The target is a predicted transcriptional regulator from Vibrionaceae, or possibly one domain of it: MLITSPRQLAIYLRDERKHENLSQAKVAAPVGLKQDTISKFEVNPETTRIQTLFRILSSLNLEMHIVQKGESIYSKVDDDGEEKW

The starting design is a 76-residue minibinder: AGFYILLTRKREPPPPSRRNPMRQTPEEFRAAVRAALGGPIPEEDDTIAHVFEALRRTPAEEFFRFLRRAKRRLAQ

Here is the predicted structure of the unmutated complex.
Amino acid sequence: MLITSPRQLAIYLRDERKHENLSQAKVAAPVGLKQDTISKFEVNPETTRIQTLFRILSSLNLEMHIVQKGESIYSKVDDDGEEKW
Amino acid sequence: AGFYILLTRKREPPPPSRRNPMRQTPEEFRAAVRAALGGPIPEEDDTIAHVFEALRRTPAEEFFRFLRRAKRRLAQ
Repeated sequence: MLITSPRQLAIYLRDERKHENLSQAKVAAPVGLKQDTISKFEVNPETTRIQTLFRILSSLNLEMHIVQKGESIYSKVDDDGEEKW
Repeated sequence: AGFYILLTRKREPPPPSRRNPMRQTPEEFRAAVRAALGGPIPEEDDTIAHVFEALRRTPAEEFFRFLRRAKRRLAQ
């Protein structure tokens, strides 16, 4: 799974929330956010502050990792030109 | 381009043997993002868009250098 934009992040987290059958209010309450804050994040994540993102992740019990991609893949592709992941 | 985000559940350990895995506490992640943003973007406006743009502009080696520097500052 590849998340490289704020929109993709919002789509993924909304889908995760729905998969767990959680309302926006249920996500917001444990971390001191308003339901409207979750709604705004899901609609327009580009303007949401990163601190808000961390609170949403905490409420969903998720952890974020940054994965290095381009440099390693080019160094290791030597057989068939297909990317090795 | 050189980065993307992986989301995992907290009670599930990330694979430590992956190529250049970056396991971060929330505080370490914030410090790394602030360090990457601090040059060209005001820290008070660290939105999700600003973070993703900073990650796109920063070569992977430079980002990992920022992360190490931020971790040292937090340890002091």

At the site, a binder strand pairs with the target strand running from Leu62 to Gln68. Binder helices and loops cover nearby hydrophobic target residues, including Pro6, Leu9, Ile50 and Phe54. All structures and binding effects here are inferred by computation, not measured. Each round alters the baseline, meaning the best binder design so far.

## Round 1: Tyr4 and Asp46

Q: Binder Tyr4, in the strand, touches target Leu2, Val67 and Lys69, while the binder's loop residue Asp46 rests against target Ile50. What do Tyr4→Ala and Asp46→Val do together?

A: The pair is expected to help and enters the baseline. Both positions keep their backbone hydrogen bonds, Ala4 stops packing against target Val67, and binder Glu44 gains a backbone hydrogen bond to target Arg49. Valine may suit a hydrophobic neighbor better than aspartate does, but neither substitution can be credited alone.

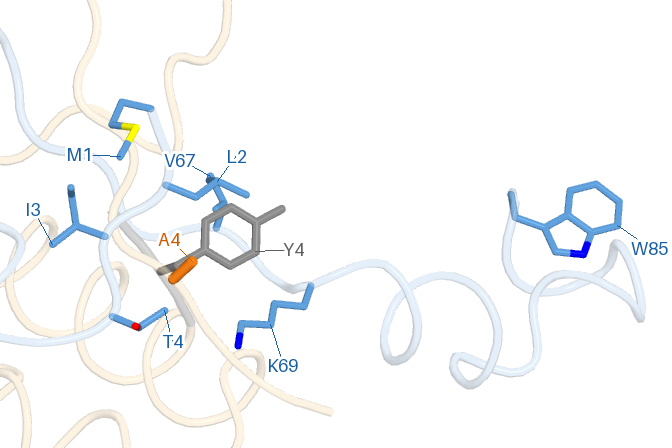
Tyr4→Ala is shown with the old side chain gray, the new one orange, and target residues including Leu2, Val67 and Lys69 blue. Dashes in these pictures mark polar contacts in a single prediction; the text counts only contacts that most of the models share.

## Round 2: Gln24

Q: In a binder loop, Gln24 only grazes target Phe54 and Met64. How does Gln24→Val fare?

A: The modelled interaction gets stronger, and valine is kept. It nestles against target Phe54, Met64 and Ile66, and backbone hydrogen bonds now link binder Val24 to target Met64 and binder Met22 to target Ile66. A compact nonpolar residue plausibly fits this greasy patch better than a long polar one.

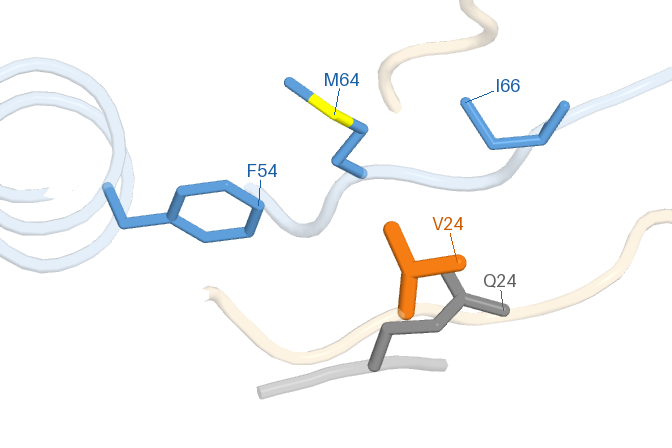
Gln24→Val appears with target Phe54, Met64 and Ile66.

## Round 3: Val24

Q: With binder Val24 lying against target Phe54, Met64 and Ile66, what follows from Val24→Ala?

A: It is predicted to be neutral, so valine stays. Alanine just brushes target Phe54 and lacks the backbone bond to Met64. The previous gain may therefore owe more to removing glutamine than to valine's particular contacts.

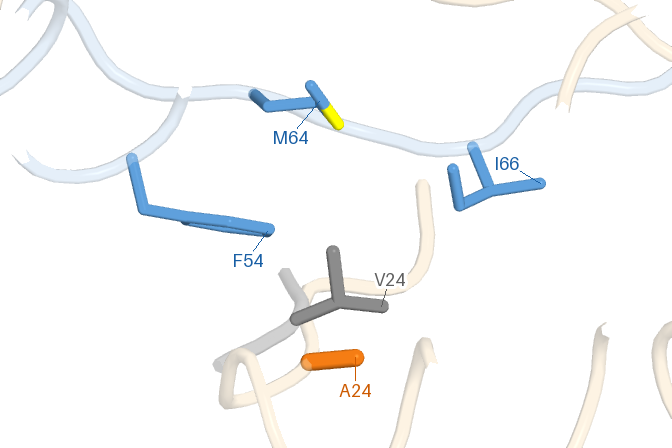
Val24→Ala is drawn beside target Phe54, Met64 and Ile66.

## Round 4: Lys10

Q: Just past the strand, binder Lys10 contacts target Asn61, Leu62 and Glu63. Does Lys10→Arg matter?

A: The modelled interaction is about as strong as before, and the baseline stands. Arginine keeps the backbone bond to target Asn61 and adds another hydrogen bond there, but loses Leu62. Either long, positive side chain seems to serve.

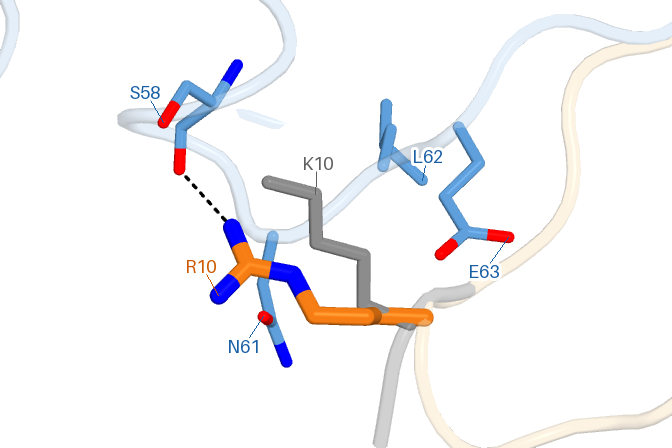
Lys10→Arg is shown with target Ser58, Asn61, Leu62 and Glu63.

## Round 5: Ile48

Q: Ile48, in the binder's second helix, sits among target residues including Pro6, Leu9, Phe41 and Leu53. What happens with Ile48→Ala?

A: The substitution is predicted to be neutral and is not adopted. Alanine gives up that hydrophobic cluster, retaining only contact with target Glu46 and the backbone bond to Thr48. The contacts do not explain why this loss is tolerated.

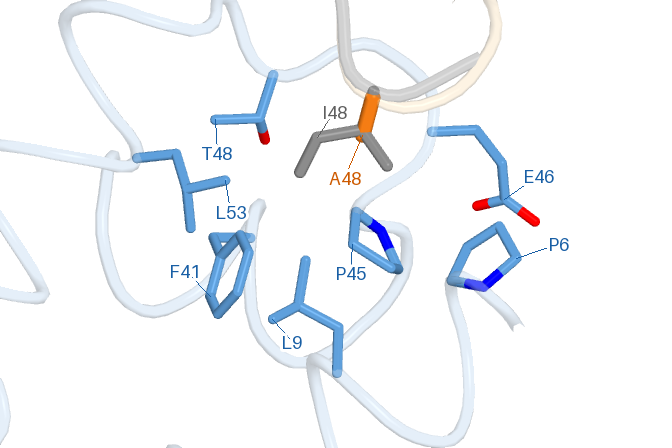
Ile48→Ala appears among target residues including Pro6, Leu9, Phe41 and Leu53.

## Round 6: Phe3

Q: Early in the binder strand, Phe3 leans on target Ile66. What is the effect of Phe3→Ala?

A: This variant is a better predicted binder and becomes the baseline. Alanine only skims target Ile66 through Lys69, and binder Leu7 loses a backbone bond to target Met1. Lost contacts do not account for a gain, though the ring may have crowded its surroundings.

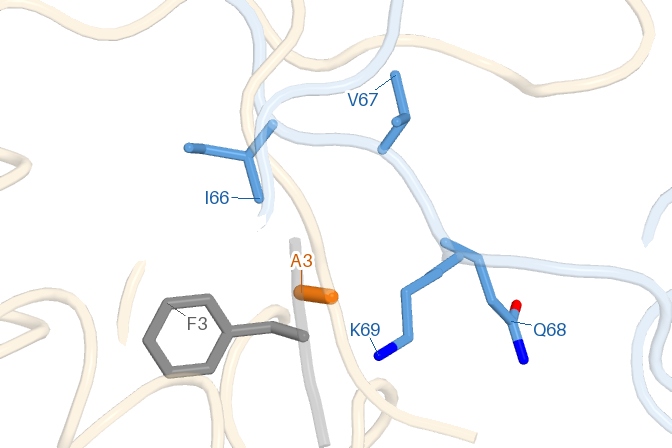
Phe3→Ala is drawn with target Ile66, Val67, Gln68 and Lys69.

## Round 7: Ala3 and Arg23

Q: Binder Ala3 hardly reaches the target, while binder Arg23, in a loop, touches target His65 and forms a salt bridge with Glu63. What about Ala3→Phe with Arg23→Val?

A: Together they are expected to hurt, and both are discarded. Phe3 regains target Ile66, Val23 keeps only target His65, and binder Val24 loses its backbone bond to target Met64. Round 6 already counts against phenylalanine, so any added cost of losing the salt bridge is uncertain.

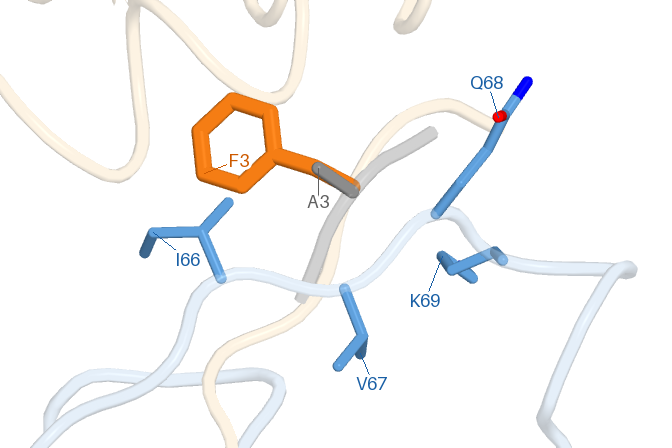
Ala3→Phe is shown beside target Ile66, Val67, Gln68 and Lys69.

## Round 8: Val46

Q: Binder Val46 meets target Ile50 through both packing and a backbone hydrogen bond. How does Val46→Thr compare?

A: It is expected to make little difference, and valine remains. Threonine preserves both interactions, probably because it has nearly the same branched shape despite its hydroxyl group.

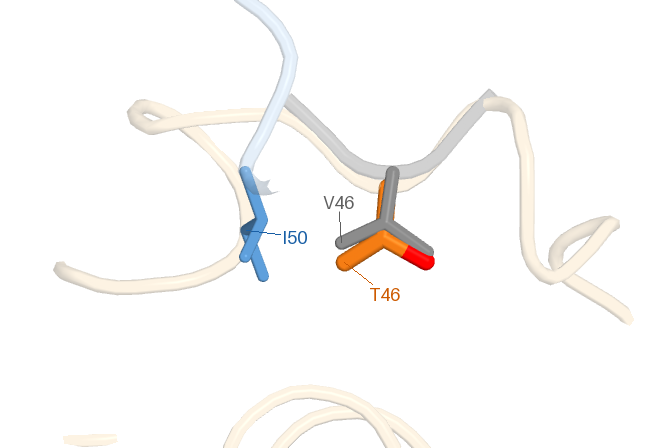
Val46→Thr appears next to target Ile50.

## Round 9: Phe29

Q: From the binder's first helix, Phe29 reaches target Ile50, Phe54, Met64 and Ile66. What does Phe29→Leu do?

A: It is predicted to be beneficial and is carried forward. Leucine contacts only target Ile50 and Phe54. A smaller hydrophobic residue may fit more comfortably on a patch that binder Val24 also occupies.

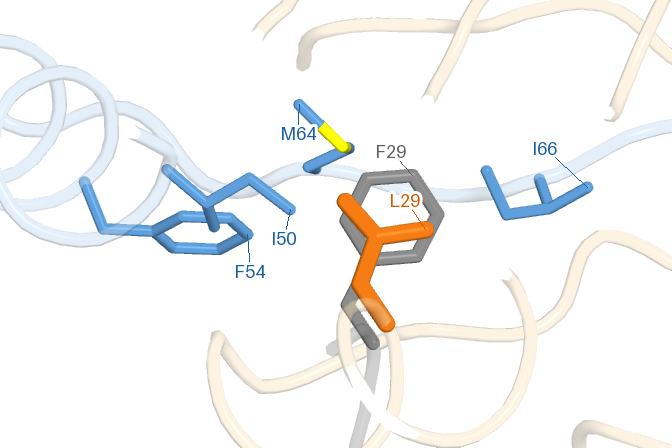
Phe29→Leu is drawn with target Ile50, Phe54, Met64 and Ile66.

## Round 10: Ala1

Q: At the binder's amino terminus, Ala1 makes only glancing contact with target Lys69. Does Ala1→Ser matter?

A: The modelled interaction gets stronger, so serine joins the baseline. It has no stable contact with the target, leaving the gain unexplained.

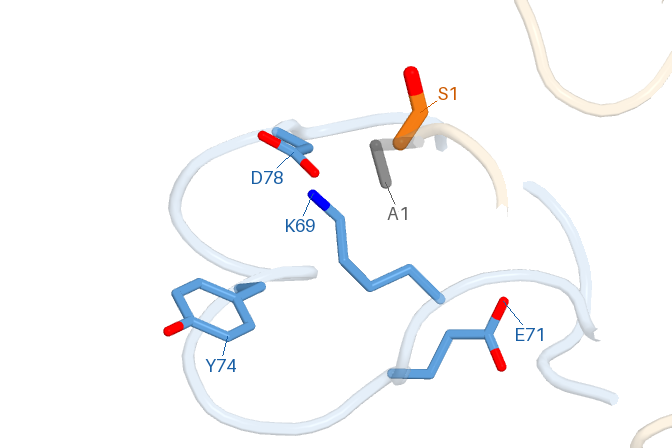
Ala1→Ser is shown with target Lys69, Glu71, Tyr74 and Asp78.

## Round 11: Ala49

Q: Ala49, in the binder's second helix, touches target Glu46 and bonds to its backbone. What comes of Ala49→Asn?

A: The result is neither a better nor a poorer predicted binder, and alanine stays. Asparagine makes the same contacts, likely because a bond between backbones asks little of the side chain.

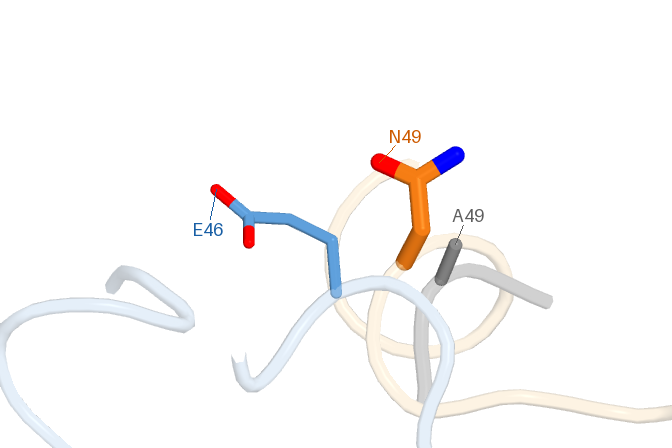
Ala49→Asn appears beside target Glu46.

## Round 12: Phe52

Q: Along the same helix, binder Phe52 covers target Ile3 through Pro6, as well as Leu9. How does Phe52→His fare?

A: It is predicted to be neutral, leaving the baseline as it is. Histidine keeps target Pro6 and picks up Trp85, while binder Leu7 regains its backbone bond to target Met1. These additions may offset the lost hydrophobic coverage.

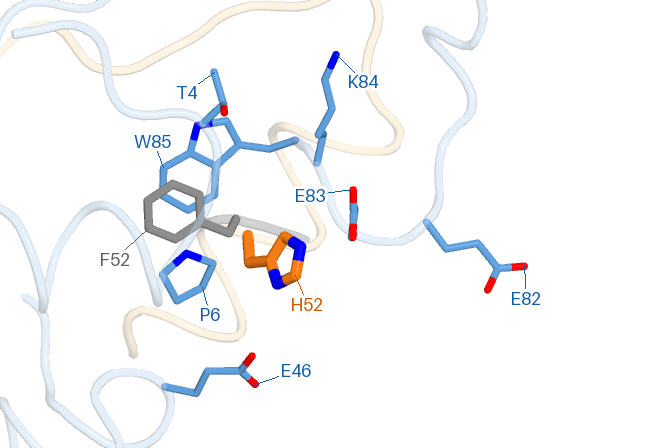
Phe52→His is drawn with target residues including Thr4, Pro6 and Trp85.

## Round 13: Arg11 and Arg30

Q: Binder Arg11, in a loop, brushes target Asn61, and binder Arg30, in the first helix, lies against target Ile50. What do Arg11→Gly and Arg30→Ala do together?

A: They are expected to help, and both are kept. Gly11 makes no lasting contact, and Ala30 scarcely reaches target Ile50. Elsewhere, binder Arg18 and Pro26 gain target Leu2 and Gln51 respectively, while binder Lys10 and Val51 lose target Leu62 and Ile50. Shedding bulk or charge may let the binder settle differently, but the two effects cannot be separated.

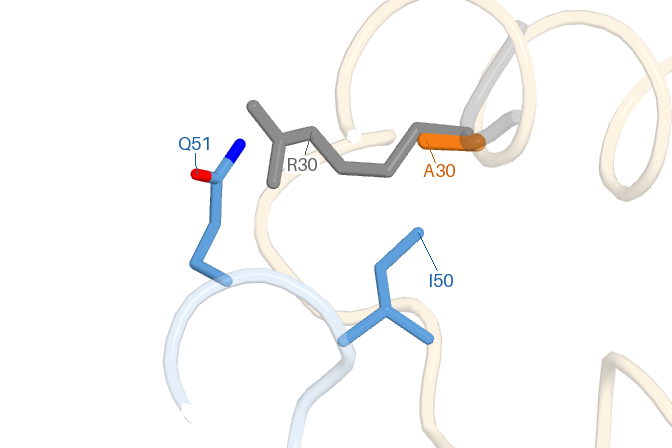
Arg30→Ala is shown with target Ile50 and Gln51.

## Round 14: Leu6

Q: In mid-strand, binder Leu6 touches target Leu2 and Val67 and pairs with the backbone of His65. What follows from Leu6→Tyr?

A: The modelled interaction holds about level, so leucine stays. Tyrosine retains those contacts and adds packing and a hydrogen bond with target Met1, while binder Arg19 bonds to target Gln68. However, binder Ala4 and Arg18 both lose target Leu2, which may cancel the additions.

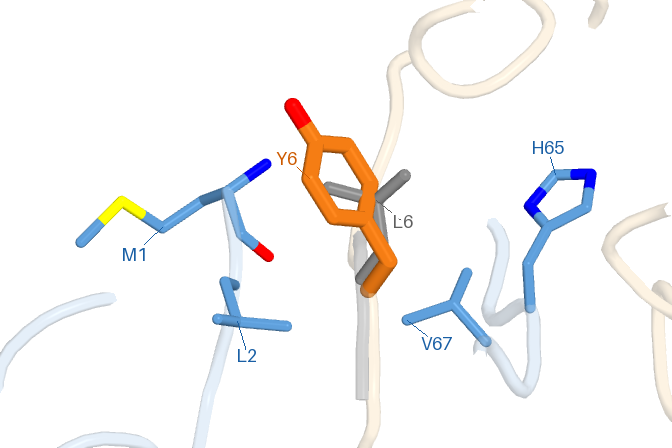
Leu6→Tyr appears with target Met1, Leu2, His65 and Val67.

## Round 15: Arg19

Q: Arg19, in a binder loop, forms a salt bridge with target Glu71. What is the effect of Arg19→Lys?

A: It is predicted to be neutral, and arginine is retained. Lysine touches target Glu71 without forming the bridge, suggesting that this particular pairing contributes little.

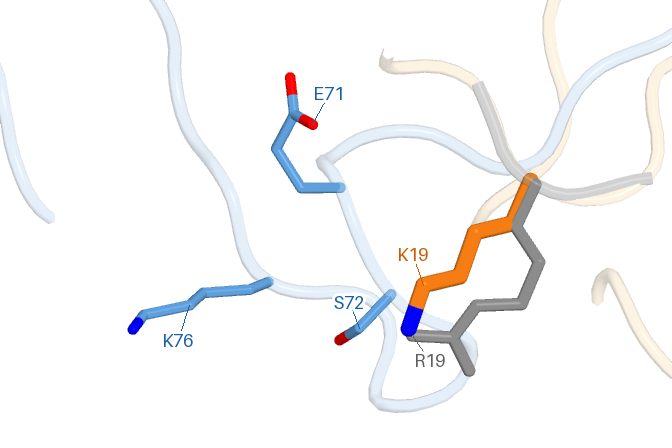
Arg19→Lys is drawn beside target Glu71, Ser72 and Lys76.

## Round 16: Val24

Q: Binder Val24 now contacts target Met64 and Ile66, with a backbone bond to Met64. How does Val24→Leu compare?

A: This variant is a poorer predicted binder, so valine stays. Leucine adds target Phe54 but loses the backbone bond, and binder contacts with target Leu2 and Gln51 drop away elsewhere. Since alanine is tolerated without that bond, excess length is the likelier problem, and it would fit the glutamine result too.

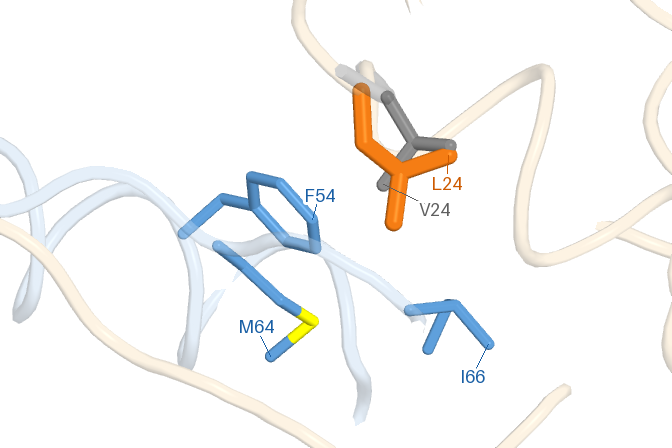
Val24→Leu is shown with target Phe54, Met64 and Ile66.

## What the target wants

The best design overall comes from round 13 and is a far better predicted binder than the start: SGAAILLTRKGEPPPPSRRNPMRVTPEELAAAVRAALGGPIPEEDVTIAHVFEALRRTPAEEFFRFLRRAKRRLAQ

It carries Ala1→Ser, Phe3→Ala, Tyr4→Ala, Arg11→Gly, Gln24→Val, Phe29→Leu, Arg30→Ala and Asp46→Val.

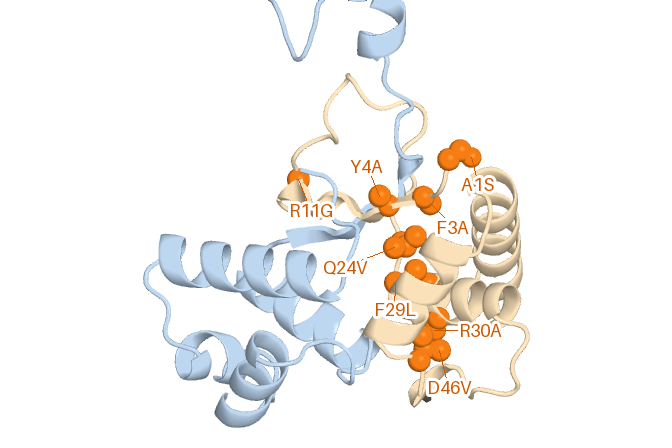
The whole final complex shows the target in pale blue, the binder in pale orange, and side chains that differ from the start as orange spheres.

The predictions favor a binder built around backbone pairing with the target strand. In the model, binder Ile5 and Leu7 supply hydrophobic contact with target Ile3 and Met64, and binder Arg9 forms salt bridges with target Glu16 and Glu20, although no round varies these three.

Near target Phe54, Met64 and Ile66, the predictions favor modest nonpolar side chains: alanine at binder position 3, valine or alanine at 24, and leucine at 29. They disfavor phenylalanine at 3 or 29 and glutamine or leucine at 24. Serine is preferred at position 1 for no evident reason, while binder Ala4, Val46, Gly11 and Ala30 have support only in pairs.

Binder positions 46 to 49 form another backbone anchor, along target Glu46 to Ile50. This region and the adjoining helix are permissive, at least one substitution at a time: binder position 46 accepts valine or threonine, 48 isoleucine or alanine, 49 alanine or asparagine, and 52 phenylalanine or histidine. Overall, the predictions favor keeping the backbones paired and avoiding bulk near target Ile66, even where a larger side chain would touch more of the target.